A minibinder against ornithine racemase

A methionine sits in a loop of ornithine racemase, its oily side chain flanked in sequence by a glutamate and a lysine. It marks the site engaged by a helical minibinder of 78 residues. The structures described here are predictions, and every binding outcome is inferred from them, with nothing measured.

Target sequence: MYMPVLEINLRKLEENARIEKALLASSGIEVMAVNKVFDGCVETAQAVFNGGIQVIAESRTYNLKKIRHIGCTTCLLRSPCLSEIEDVVRYADISLNSDATVLRALSQEAQKQGKTHQVLLMVDMGDLREGIWFSDYATILDTIKLIASLPGLDLYGLGTNFNCYGTVLPTVKNGDDFLALAARLEADSGIAIRRLSAGNCTSYHLLDKGIWPQGLNHLRIGGLHEFGIEYVEMKYLDEFHHSQKPVDKACSDMYILEAEIIELNSKPTVPVGELGVDAFLQSKTFVDNGVRKRALLAFGRQDVPSDNCVPCDDTIQILGQTSDHTLVDIEDCQQPLKVGDKVRFELDYTGLLMACQTKGIAMRFTR

Starting binder: GNKEALEEFLKKLSKKKRRRFMQRVWFYEKQLDEKTIYRVLKNVLENYGVEDEELIEKIVRGVEEYIEEQRRLRGIPR

Modelled complex:
């Protein structure tokens, strides 16, 4: 029926989740898995849950609806729209919040459904995405008191973002500022703040250096279990300095895009004729490497851009793409490829995201 | 040259370590600034046992040349 195929190794994903949870637990840190890249895929959510991570977050209520039957606790990653409050309370156990109007609507709906909805109250410590600005202390304090007073709501914790809109790096300084804010709020309100959720995997470099601010006990992490690597120091899960205990091998090869060869031949490497721009309004220059064997593949930029995939066989080179096709140089490939054979690609985060959302890509799960 | 230094380094790595290094190179293409990427690659090379700073410079330059060659092969404008 369809090519290409996205192959996902569930055992490797489960193992990364297990390693991530164990690493963070050894430092007193609870992890919430941010699985939005999979767009509500149940099999990948199940793998992460089987790895021991109990809270799974998605950006969209319809994806929470799909995964909630796994038995995990569900979290909506962004502040609810007022228009979706019913679905939020129905499908999410936890949501991220900073606005009193939304909190009151959640309270009313939770009461209507006979539920308690948990709230992670977001404070903006400088990144400028969402949250009550850190120096607007009165509003933060009033909002915590509001959550505690509203029937049907429970305070899950206090959260902040790093390495987001404002690209603010997590540091000892801003981590300590977040701790101090939380301590002040507890003292002034009398309300316990049991979770301090201090960003994403980019906070790992503080942990690796042994300078993690004590008391920051929660993280919302996607890419680290999804790809086995964090992006500040480019360290894999099993390369962290303080993880001296025996740890299962972290994996980085869980996602393979597989595409069929629909044409195979030898051609010059320089076009013939007068050159202009392509369909994407880009001009190109070409290096004359003579005649080389090439393959045309049944996927294109509309499926996964070439910047977001790389051939698994390092003797195969991407030459370019159209909307519907990808061209690869196979001259140096030692396998006798033919029309109907498959070429396999690794994906980065954006490639995985697009492949999981594209209707023309079938999923295949392995272990 | 620089490409030779990179190739000699890669030959010494296990298949797993080579793959991990090349994944970092792939992310390097997408990273923001040269100084940050140089720091990261230097740290990786040191962790893999490369101690000679002159050799580290050659390997990093080899990575840069590899990336530029890949872009030219794809016909991507600079």
């Amino acid at each position: 029926m369809y090519m290409p195929v996205l192959e996902i190794n569930l055992r490797k994903l489960e193992e990364n989740a297990r390693i991530e949870k164990a690493l963070l637990a050894s430092s007193g840190i609870e992890v919430m898995a941010v699985n939005k890249v999979f767009d509500g895929c149940v099999e990948t959510a199940q793998a992460v849950f089987n790895g021991g991570i109990q809270v799974i977050a998605e950006s969209r209520t319809y994806n929470l609806k799909k995964i909630r039957h796994i038995g995990c606790t569900t979290c909506l990653l962004r502040s609810p729209c007022l228009s979706e409050i019913e679905d939020v309370v129905r499908y999410a156990d936890i949501s991220l919040n900073s606005d009193a109007t939304v909190l009151r609507a959640l309270s009313q709906e939770a009461q209507k459904q006979g539920k308690t909805h948990q709230v992670l109250l977001m404070v903006d410590m400088g990144d400028l995405r969402e949250g009550i600005w850190f120096s607007d202390y009165a509003t933060i304090l009033d909002t915590i008191k509001l959550i505690a007073s509203l029937p049907g709501l429970d305070l899950y914790g206090l959260g902040t973002n790093f390495n987001c809109y404002g690209t603010v790096l997590p540091t000892v300084k801003n981590g300590d500022d977040f701790l101090a804010l939380a301590a002040r709020l507890e003292a002034d309100s009398g309300i316990a703040i049991r979770r301090l959720s201090a960003g994403n995997c980019t906070s790992y470099h503080l942990l690796d250096k042994g300078i993690w601010p004590q008391g920051l006990n929660h993280l919302r992490i996607g890419g680290l279990h999804e790809f086995g690597i964090e992006y500040v120091e480019m360290k894999y899960l099993d390369e962290f300095h303080h993880s001296q205990k025996p740890v299962d091998k972290a994996c980085s090869d869980m996602y393979i895009l597989e595409a069929e060869i629909i044409e195979l031949n030898s051609k010059p490497t320089v076009p013939v004729g007068e050159l202009g721009v392509d369909a994407f309004l880009q001009s190109k220059t070409f290096v004359d490497n003579g005649v080389r064997k090439r393959a045309l593949l049944a996927f294109g930029r509309q499926d996964v851009p070439s910047d977001n995939c790389v051939p698994c066989d390092d003797t195969i080179q991407i030459l370019g793409q159209t909307s519907d096709h990808t061209l690869v140089d196979i001259e140096d490939c030692q396998q006798p490829l033919k029309v109907g054979d498959k070429v396999r690609f690794e994906l980065d985060y954006t490639g995985l995201l697009m492949a999981c959302q594209t209707k023309g890509i079938a999923m295949r799960f392995t272990r | 040259g620089n490409k030779e230094a990179l190739e000699e380094f890669l030959k010494k790595l296990s298949k797993k370590k080579r793959r991990r290094f090349m994944q970092r190179v792939w992310f390097y293409e997408k990273q923001l600034d040269e100084k940050t990427i140089y720091r990261v690659l230097k740290n990786v090379l040191e962790n893999y046992g490369v101690e000679d700073e002159e050799l580290i410079e050659k390997i990093v330059r080899g990575v840069e040349e590899y990336i530029e060659e890949q872009r030219r092969l794809r016909g991507i404008p600079r």

Residues numbered above 200 belong to the target, and all others named here to the binder. At the start, V40 in the binder's third helix rests against that methionine, M234. The second helix pairs K16, R19, R20 and R24 with an acidic group comprising D238, E239 and E346, while W26 lies against V310 and F27 against D348. The fourth helix reaches V287, Q317 and I318. This design is the first incumbent, meaning the best so far, on which the next substitutions are made.

Round 1 tries Q23R/N43Y, and predicted binding is essentially unchanged. In the second helix, R23 exchanges glutamine's hydrogen bonds with the side chains of Y236, S252 and E346 for a salt bridge to E346, still bonding to the S252 backbone. In the third, Y43 gains a hydrogen bond to K235. Elsewhere R20 loses its backbone bond to Y236, so gains and losses may cancel. Neither substitution is kept.

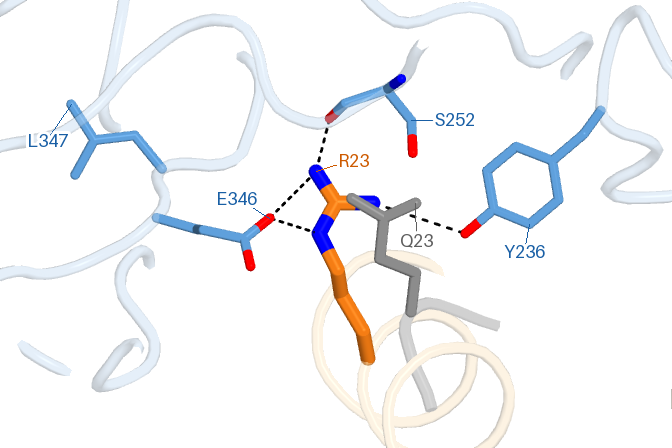
Q23R near Y236, S252 and E346, with the old side chain gray, the new one orange and target residues blue. Dashes in these pictures mark polar contacts in a single prediction; the description keeps to bonds found in a majority of the models.

Round 2, L13M/Q23R/V40I, outperforms the incumbent in silico. R23 pairs with E346 and hydrogen-bonds to S252, the larger I40 touches E233 as well as M234, and M13, in a loop, makes no lasting target contact. W26 and R74 gain hydrogen bonds to the target backbone, while K16 loses its salt bridge. Charge pairing and fuller packing may both help, but no substitution is isolated. All three carry forward.

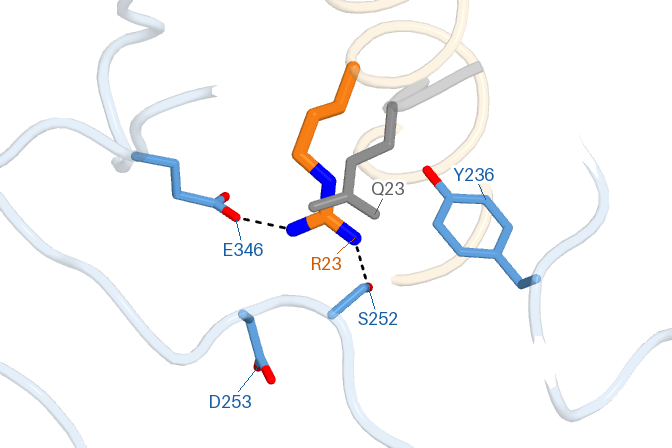
Q23R with target residues Y236, S252, D253 and E346.

Round 3 makes R23S/W26N, and predicted binding is sharply reduced. The binder can no longer be placed reliably. Short polar side chains probably cannot replace the R23 salt bridge to E346 or the broad W26 ring against D307 and V310.

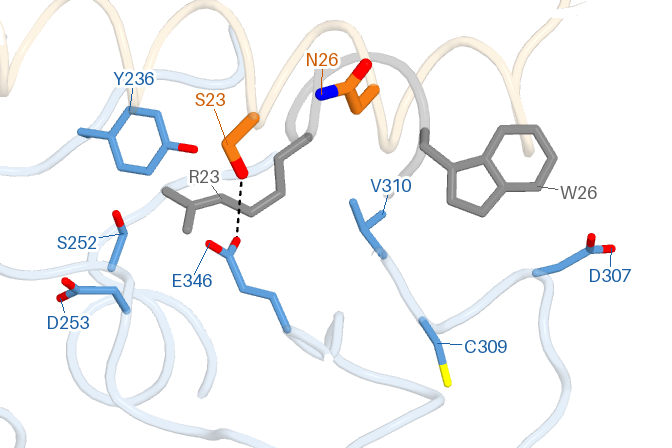
R23S/W26N with target residues S252, D307, V310 and E346.

With F27I/R39Q/R74G in round 4, the modelled interaction gets much weaker. The F27 ring sits among C309, V310, E346, L347 and D348, whereas I27 meets M234 in a shifted pose. Q39 gives up the salt bridge to E233, and G74 loses arginine's hold on I318 and the S306 backbone. Three helices lose contacts together, so the blame cannot be apportioned.

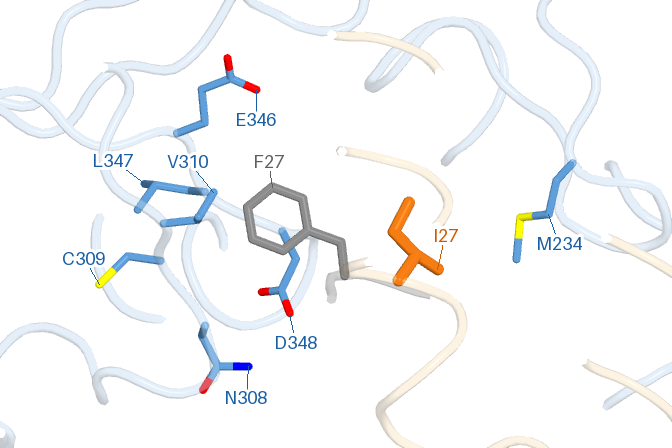
F27I with target residues M234, C309, V310, L347 and D348.

Round 5, F27Y/N43I, underperforms badly in silico and yields no dependable pose. The added hydroxyl may fit poorly where F27 sits, but replacing N43, which only grazes E233, could also be responsible.

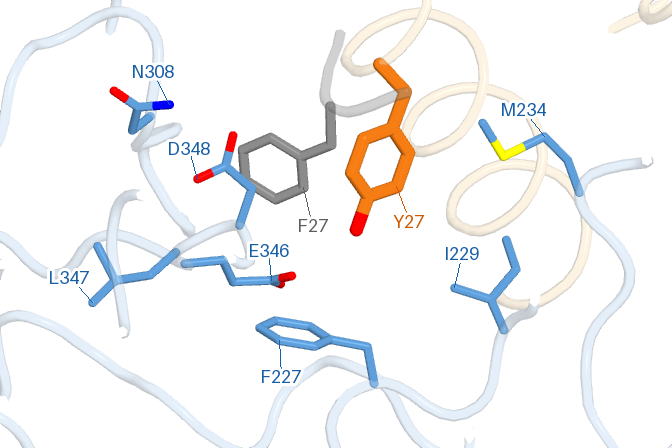
F27Y with target residues F227, I229, E346, L347 and D348.

Round 6 tests N43Y alone, and predicted binding is greatly reduced, leaving the binder's placement uncertain. Asparagine's faint contact with E233 does not explain this. The same tyrosine is tolerated in round 1, in a design lacking L13M/V40I, so its effect appears to depend on the surrounding binder.

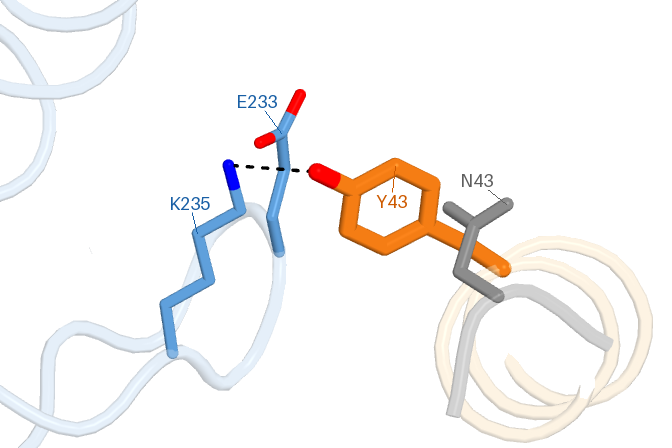
N43Y with target residues E233 and K235.

Round 7 introduces Q31N/I76L, and predicted binding is improved. Both positions lie in loops: residue 31 has no persistent target contact before or after, and L76 leans on D307 as isoleucine does. New hydrogen bonds join R39 to the V232 backbone, N43 to E233 and Q70 to Q317, although K30 loses a salt bridge to D307. The benefit may therefore be indirect. This design becomes the incumbent.

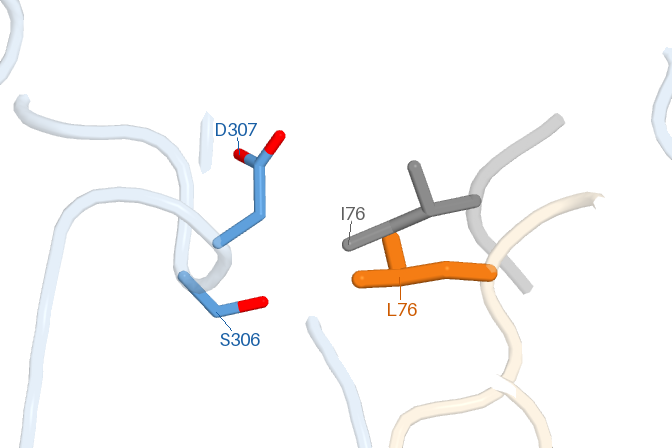
I76L with target residues S306 and D307.

In round 8, W26V/Y28M makes the modelled interaction far weaker. V26 only brushes V310 and lacks tryptophan's hydrogen bond to the D307 backbone. M28 still touches M234 but loses tyrosine's contact with I229 and Y231. The large rings on the second helix seem to cover surface that these replacements cannot.

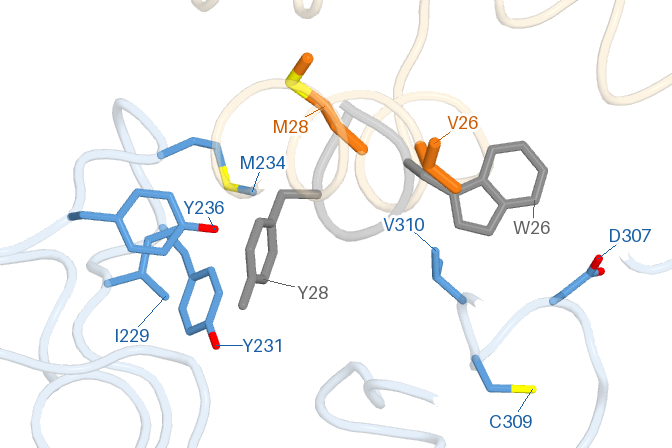
W26V/Y28M with target residues I229, Y231, M234, D307 and V310.

Round 9, N43M/L73Y/R74I, underperforms by a wide margin in silico. M43 touches E233 without hydrogen-bonding to it, and Y73 loses leucine's packing against Q317. I74 stays against I318, but its hydrocarbon side chain cannot reproduce arginine's bonds to the S306 and C309 backbone. The lost polar contacts are a plausible cause.

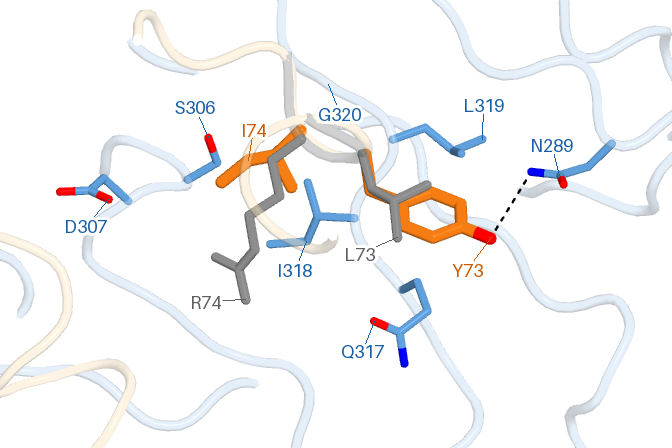
L73Y/R74I with target residues S306, Q317, I318 and L319.

Round 10 brings R24Y/G75Y, and predicted binding is steeply reduced. Y24 preserves arginine's contacts with M234 and Y236 but forfeits the salt bridge to E239. Y75 adds packing against Q317 and L319, while R19 and R23 lose hydrogen bonds to C312 and S252, respectively. Either the missing charge or the bulk replacing a loop glycine could be at fault.

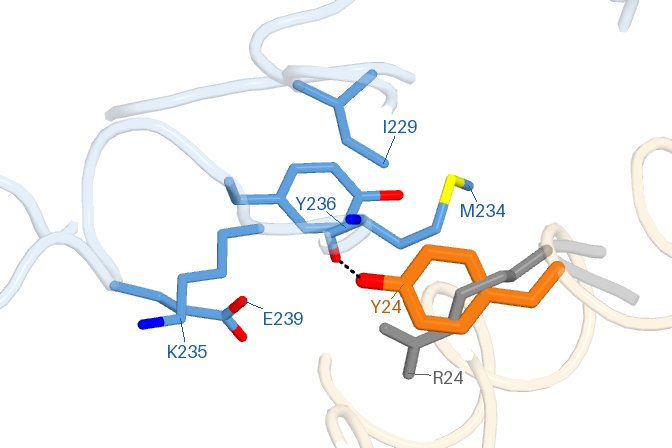
R24Y with target residues M234, Y236 and E239.

After E29H in round 11, the modelled interaction gets weaker. H29, on the second helix, settles against M234, which glutamate scarcely reaches, but R23 lets go of S252. That loss may outweigh the added contact, and the incumbent stands.

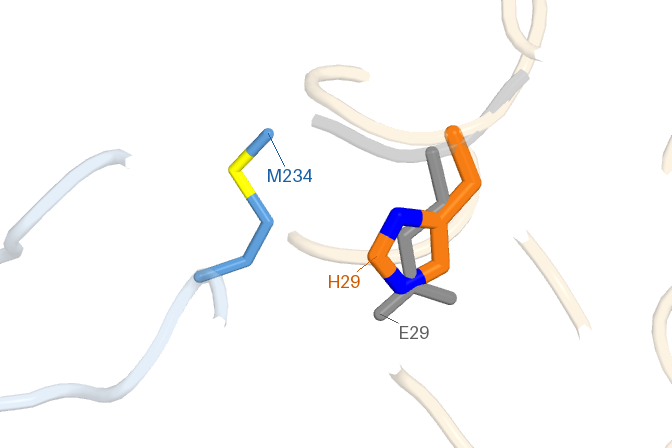
E29H with target residue M234.

Round 12, R19A/R24E, underperforms severely in silico, with no trustworthy pose. Alanine removes the side chain that pairs with E346 and bonds to the P311 and C312 backbone. Glutamate reverses the charge that pairs with E239, probably turning attraction into repulsion.

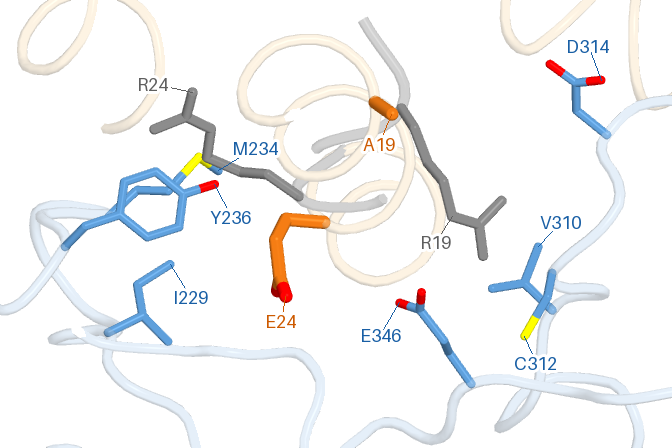
R19A/R24E with target residues M234, Y236, C312 and E346.

For R20M/R24F/I40K in round 13, predicted binding is much reduced. M20 still lies against Y236 and F24 meets I229 and M234, but the salt bridges to D238 and E239 disappear. K40 trades packing on M234 for a hydrogen bond to the Y231 backbone. Hydrophobic contact seems a poor substitute for charge at positions 20 and 24, though K40 may share the cost.

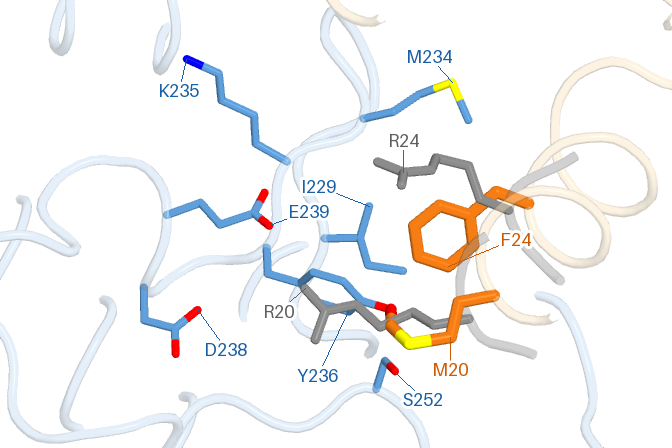
R20M/R24F with target residues I229, M234, Y236, D238 and E239.

With E29F in round 14, the modelled interaction gets stronger, and the substitution is kept. F29 turns glutamate's glancing contact with M234 into packing, K30 gains a salt bridge to D348, and L73 reaches V287. Histidine also packs on M234, so contact alone is insufficient. The less polar phenyl ring may suit methionine better, and here R23 keeps its hydrogen bond to S252 despite losing packing there.

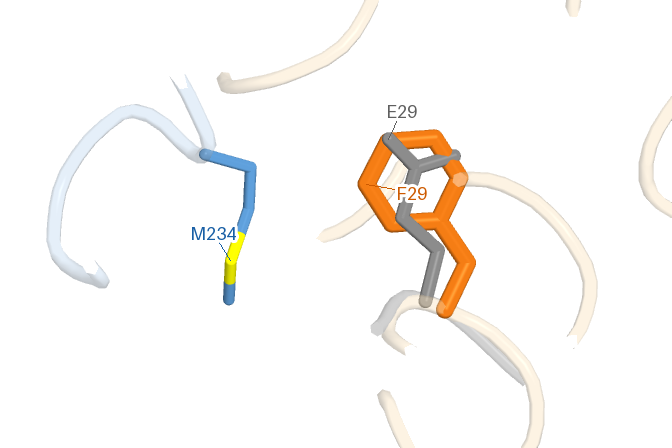
E29F with target residue M234.

The best design overall carries L13M/Q23R/E29F/Q31N/V40I/I76L. It far outperforms the start in silico, and its interface is predicted with confidence.

Final binder: GNKEALEEFLKKMSKKKRRRFMRRVWFYFKNLDEKTIYRILKNVLENYGVEDEELIEKIVRGVEEYIEEQRRLRGLPR

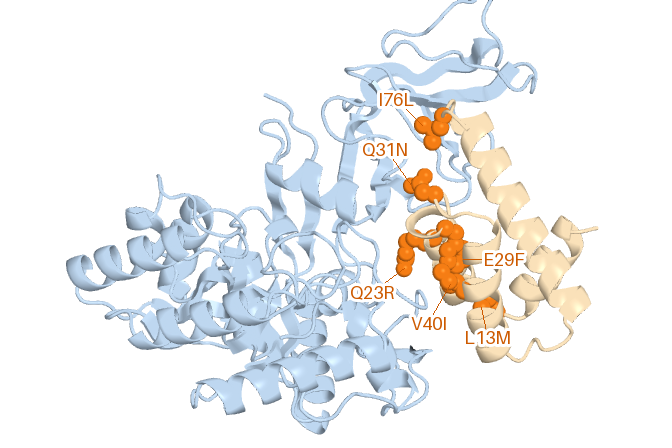
The final complex, with the target pale blue, the binder pale orange and side chains that differ from the start as orange spheres.

The predictions favor a second helix that combines positive charge with aromatic bulk. Arginines at 19 and 23 pair with E346, and those at 20 and 24 serve the acidic patch of D238 and E239. W26 covers V310 and bonds to the D307 backbone, F27 fits between the stretches N308 to V310 and E346 to D348, and Y28, F29 and I40 gather hydrophobic surface around M234. Support comes from a small polar residue at 43 facing E233, leucines at 73 and 76, and an arginine at 74 that reaches the target backbone.

The predictions disfavor designs that neutralize or reverse these arginines, replace the rings at 26 to 28, or put histidine at 29 or a bulky residue at 43 in this binder. Most of those warnings rest on combined substitutions, and only positions 29 and 43 are tested alone.